The starting design was an 80-residue minibinder that sat with its first and third helices against an HMA domain-containing protein from Campylobacteraceae.

Target sequence: MKTFEANNIHCQNCANTIKNALEDDFGKIEVDLSKEPRQVRVDLKDSEVEKFKSEMADLGFDIIKEL

Starting binder sequence: SFREALRAILRAVATDDPEERRRIIHRNAGGIDSPNALLVILMRAARAGVITERQFRRLVAEAQSGSRSFMDILNEVAEQ

All structures and mutation effects described here came from computation, with nothing measured experimentally. On binder helix 1, F2 rested against target N20 and A21, while L6 and L10 met target L59. Binder R3 formed a salt bridge with target D25, and R7 paired with target E55 and D58. On helix 3, N36, A37, L39 and V40 lay along the target stretch from N13 to T17. Binder R44 hydrogen-bonded to the backbone of target L59, and R47 to target H10. This design began as the current lead.

The first design combined L6F with S34E and was predicted to impair binding. Binder L6 had leaned on target L59, while S34, in a loop, only grazed target N20. The variant could not be placed reliably on the target, and neither mutation could be blamed alone.

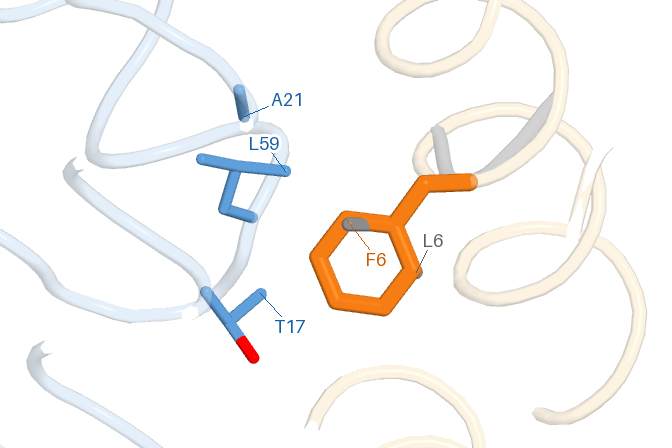
L6F overlaid on the earlier pose, with the old side chain gray, the new one orange, and target T17, A21 and L59 blue. The close-ups each come from a single predicted structure, whose polar contacts are dashed; some don't hold up in repeat predictions, and the text doesn't count them.

N36V was also expected to hurt. The asparagine had fitted against target N13 and N16, with a backbone hydrogen bond to T17. No dependable arrangement emerged for valine, whose branched, nonpolar side chain may have suited this polar patch poorly.

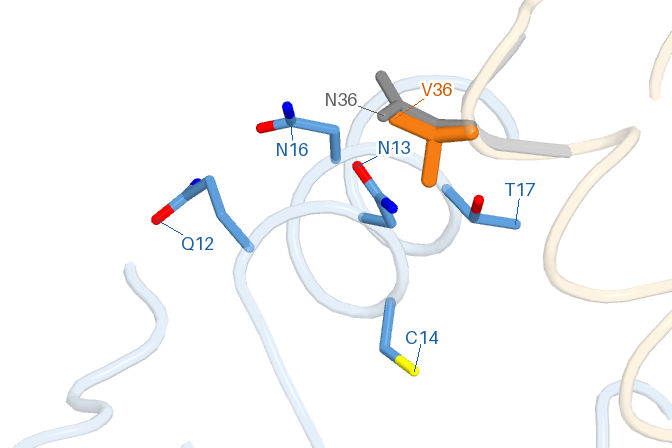
N36V overlaid on the earlier pose, near target N13, N16 and T17.

Together, S34H and R44L were predicted to impair binding. Leucine could not supply arginine's hydrogen bond to the target L59 backbone, but the modelled complex was uncertain, and the part played by histidine stayed unknown.

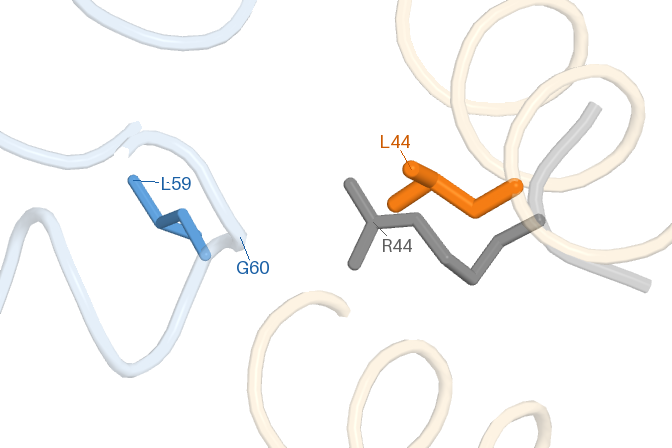
R44L beside target L59 and G60.

The mutation R7Q was expected to hurt. Its placement was unresolved, but neutral glutamine could not keep the salt bridges to target E55 and D58, which suggested that positive charge mattered here.

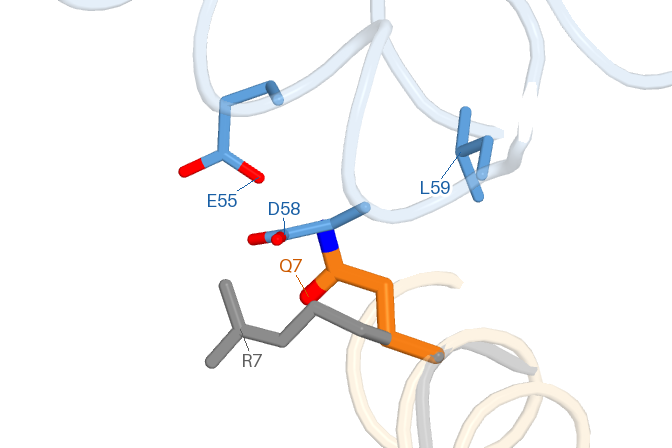
R7Q overlaid on the earlier pose, with target E55, D58 and L59.

On its own, R44L was predicted to impair binding, so this mutation did not need S34H to do harm. The complex was again poorly defined, and loss of the hydrogen bond to target L59 was a plausible cause.

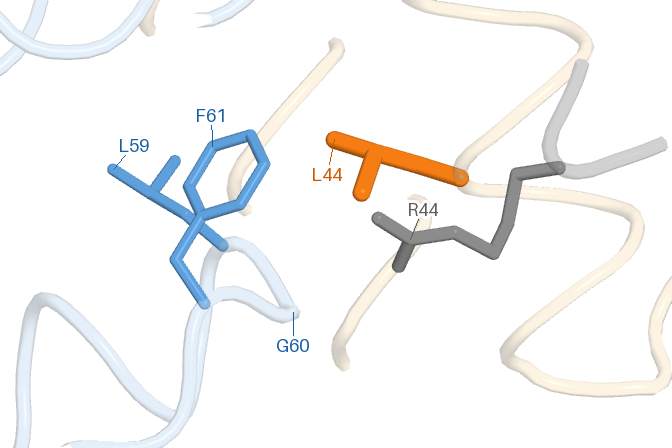
R44L with target L59, G60 and F61.

Next came L6M, which was expected to hurt. Methionine kept the position hydrophobic, yet gave no trustworthy fit. The contact with target L59 perhaps depended on leucine's compact, branched shape.

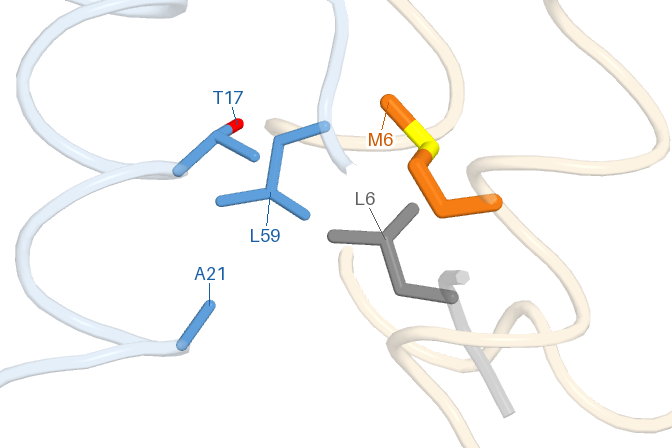
L6M near target T17, A21 and L59.

M43E left predicted binding about the same. Methionine had only brushed target C14, whereas glutamate rested on target H10, and binder V40 gained contact with target N13. These additions brought no clear benefit, and the mutation was not kept.

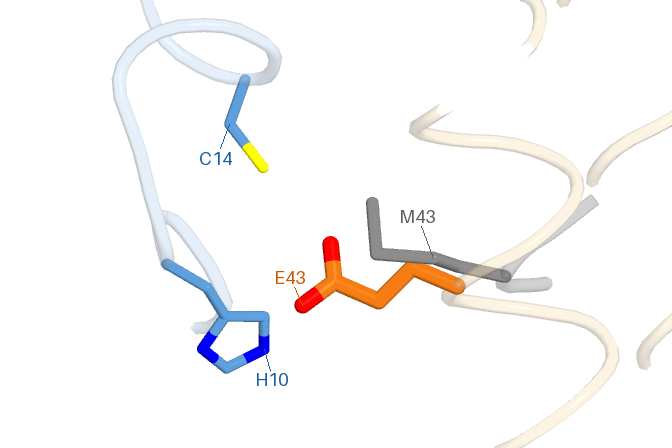
M43E with target H10 and C14.

F2N was predicted to impair binding. It exchanged the ring covering target N20 and A21 for a small polar group. The new contacts could not be established, but less buried surface was a likely cost.

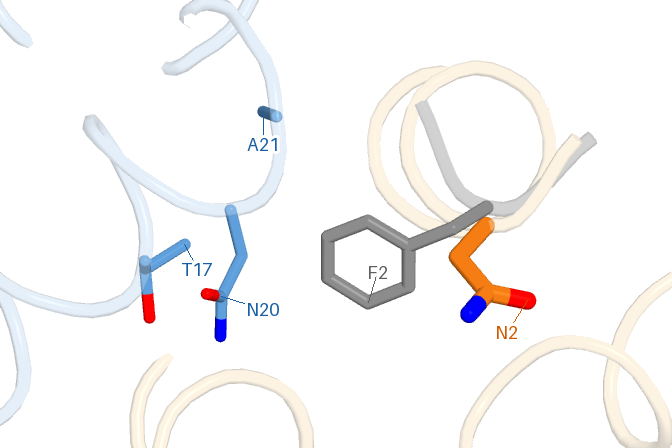
F2N overlaid on the earlier pose, near target T17, N20 and A21.

At the same position, F2L was expected to hurt too, and its placement was also uncertain. With both a polar and a nonpolar replacement faring worse, the surface at target N20 and A21 seemed to prefer phenylalanine's broad, flat ring.

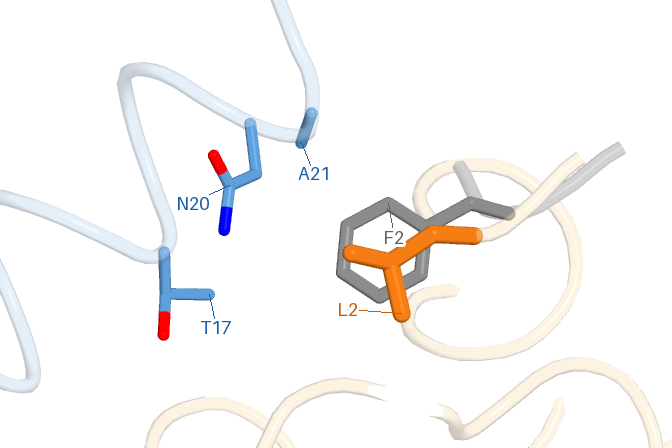
F2L overlaid on the earlier pose, near target T17, N20 and A21.

L39H was predicted to improve binding greatly. Leucine had simply touched target N13, while histidine kept that contact and added a hydrogen bond. Binder N36 also gained a hydrogen bond to target N16, and V40 reached target N13. A polar ring apparently suited this amide-rich patch, and the design became the current lead.

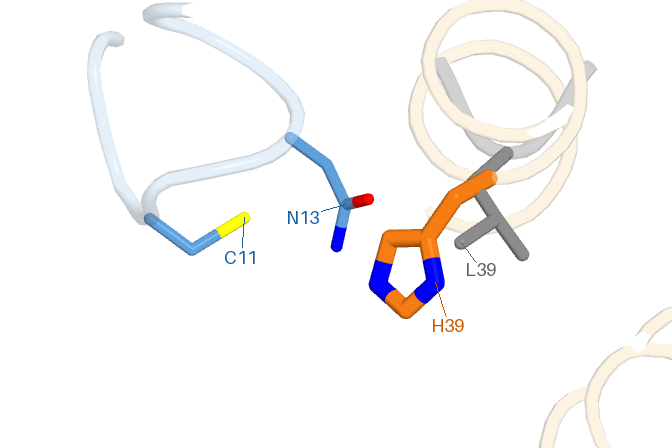
L39H beside target C11 and N13.

Added to that lead, R7K was expected to help greatly and was carried forward. In this background, arginine bridged only to target D58. Lysine held on to D58 and paired with E55 as well, so the same charge on a shorter side chain may have fitted better between the acids.

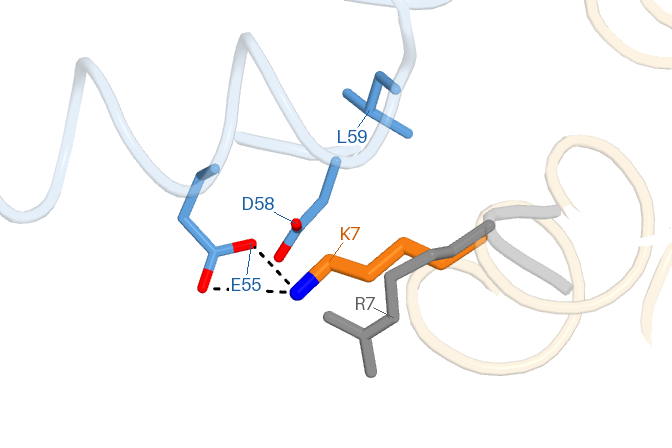
R7K with target E55, D58 and L59.

L6F, now made alone, was predicted to impair binding severely. Phenylalanine kept contact with target L59 and reached T17, and new polar links formed from binder R3 and H39. However, binder F2 lost its hold on target N20 and A21, and K7 lost its bridge to target E55. The larger ring probably gained its own contact by displacing its neighbours on helix 1.

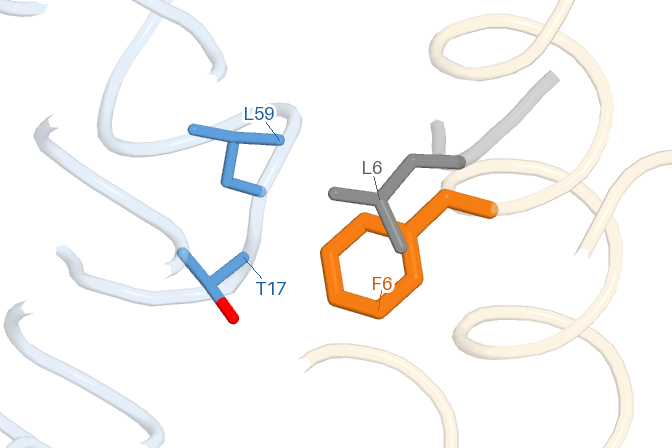
L6F against target T17 and L59.

A design carrying R3K and R47M was expected to help, and it became the current lead. Binder K3 gave up arginine's hydrogen bond to the target A21 backbone and its contact with L22, but touched A21, kept the D25 salt bridge and added one to E55. Binder M47 lost the hydrogen bond to target H10 and scarcely reached that residue. The new charge pairing may have outweighed the losses, though neither mutation was tested alone.

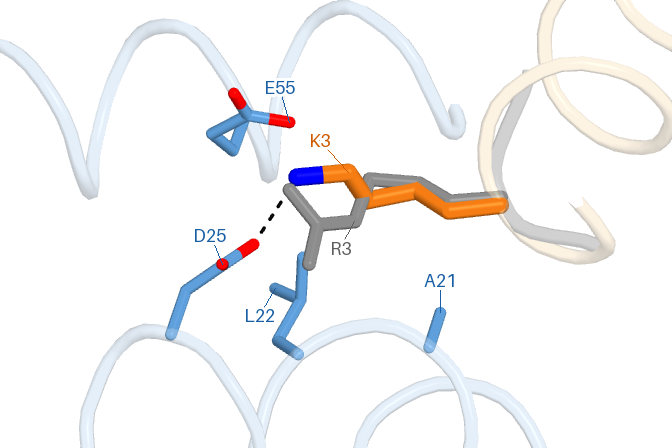
R3K among target A21, L22, D25 and E55.

With S34D, binding was predicted to improve. Where serine had hardly met target N20, aspartate formed a hydrogen bond, presumably because its longer side chain brought a good acceptor within reach. Binder K3 slipped off target A21, but the design still became the current lead.

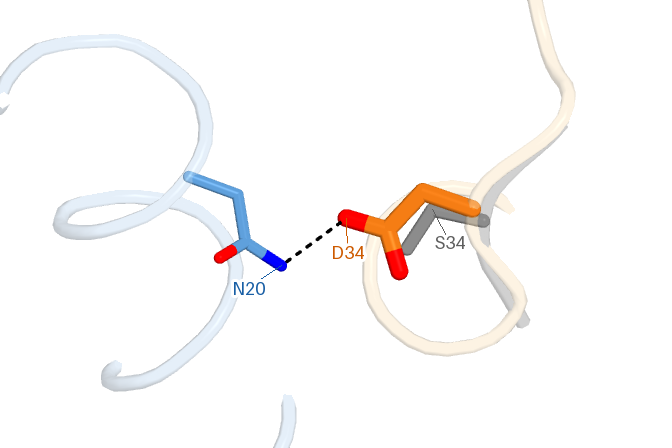
S34D beside target N20.

N36D was expected to make little difference and was not adopted. Aspartate, nearly identical to asparagine in shape, preserved the packing and hydrogen bonds with target N13 and N16, along with the backbone bond to T17.

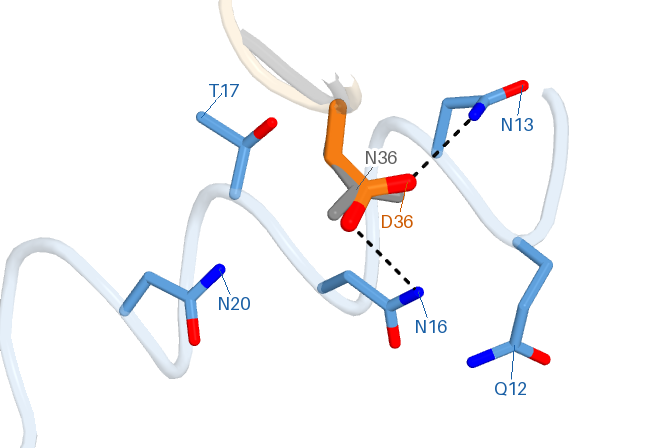
N36D with target N13, N16 and T17.

N36Y was predicted to impair binding. Tyrosine still lay against target N13 and N16 and kept the backbone bond to T17, but no longer hydrogen-bonded to either asparagine. Taken with the valine and aspartate results, this pointed to a need for a short polar side chain.

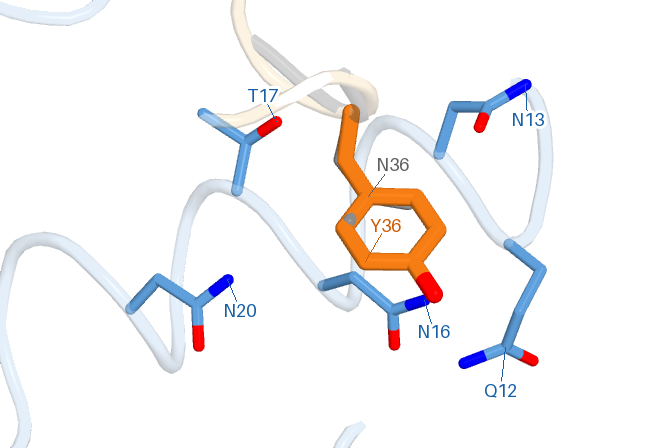
N36Y with target N13, N16 and T17.

The combination of H39L and R44M was expected to hurt badly. Leucine still touched target N13, but binder V40 lost that contact. Methionine lay against target G60 and F61 without arginine's hydrogen bond to the L59 backbone. New packing by binder K3, V40 and M43 did not compensate. Earlier results at both positions suggested that each mutation contributed, though their shares could not be separated.

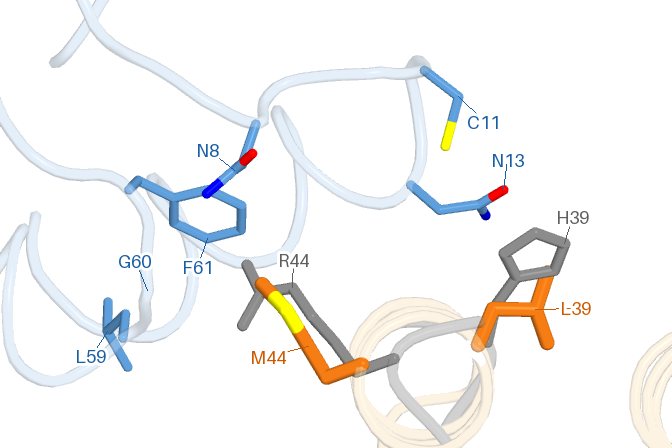
H39L and R44M with target N13, L59, G60 and F61.

The best design overall carried R3K, R7K, S34D, L39H and R47M. It had a confidently modelled interface and was predicted to bind far better than the start.

Best binder sequence: SFKEALKAILRAVATDDPEERRRIIHRNAGGIDDPNALHVILMRAAMAGVITERQFRRLVAEAQSGSRSFMDILNEVAEQ

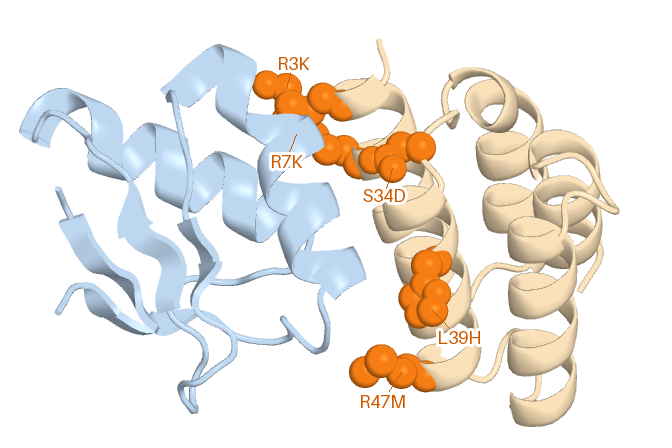
The whole final complex, with the target pale blue, the binder pale orange and side chains that differ from the start as orange spheres.

On binder helix 1, the predictions favored a closely fitted hydrophobic centre bordered by positive charge. An aromatic F2 covered target N20 and A21, and leucines at 6 and 10 met target L59, although position 10 was never varied. Lysines at 3 and 7 faced target D25, E55 and D58, with the clearer evidence for K7.

In the loop and helix 3, they favored polar partners for the target's asparagines: aspartate at 34 for N20, asparagine or aspartate at 36 for N13 and N16, and histidine at 39 for N13. That histidine's hydrogen bond was absent from the final model, so contacts only partly explained its value. Binder A37, V40 and M43 filled out this face, and R44 supplied a long hydrogen-bond donor for the target L59 backbone. The changes to avoid, by these predictions, were removing the ring at 2, enlarging or reshaping the leucine at 6, neutralizing 7, putting a nonpolar or bulky residue at 36, and making 39 or 44 hydrophobic.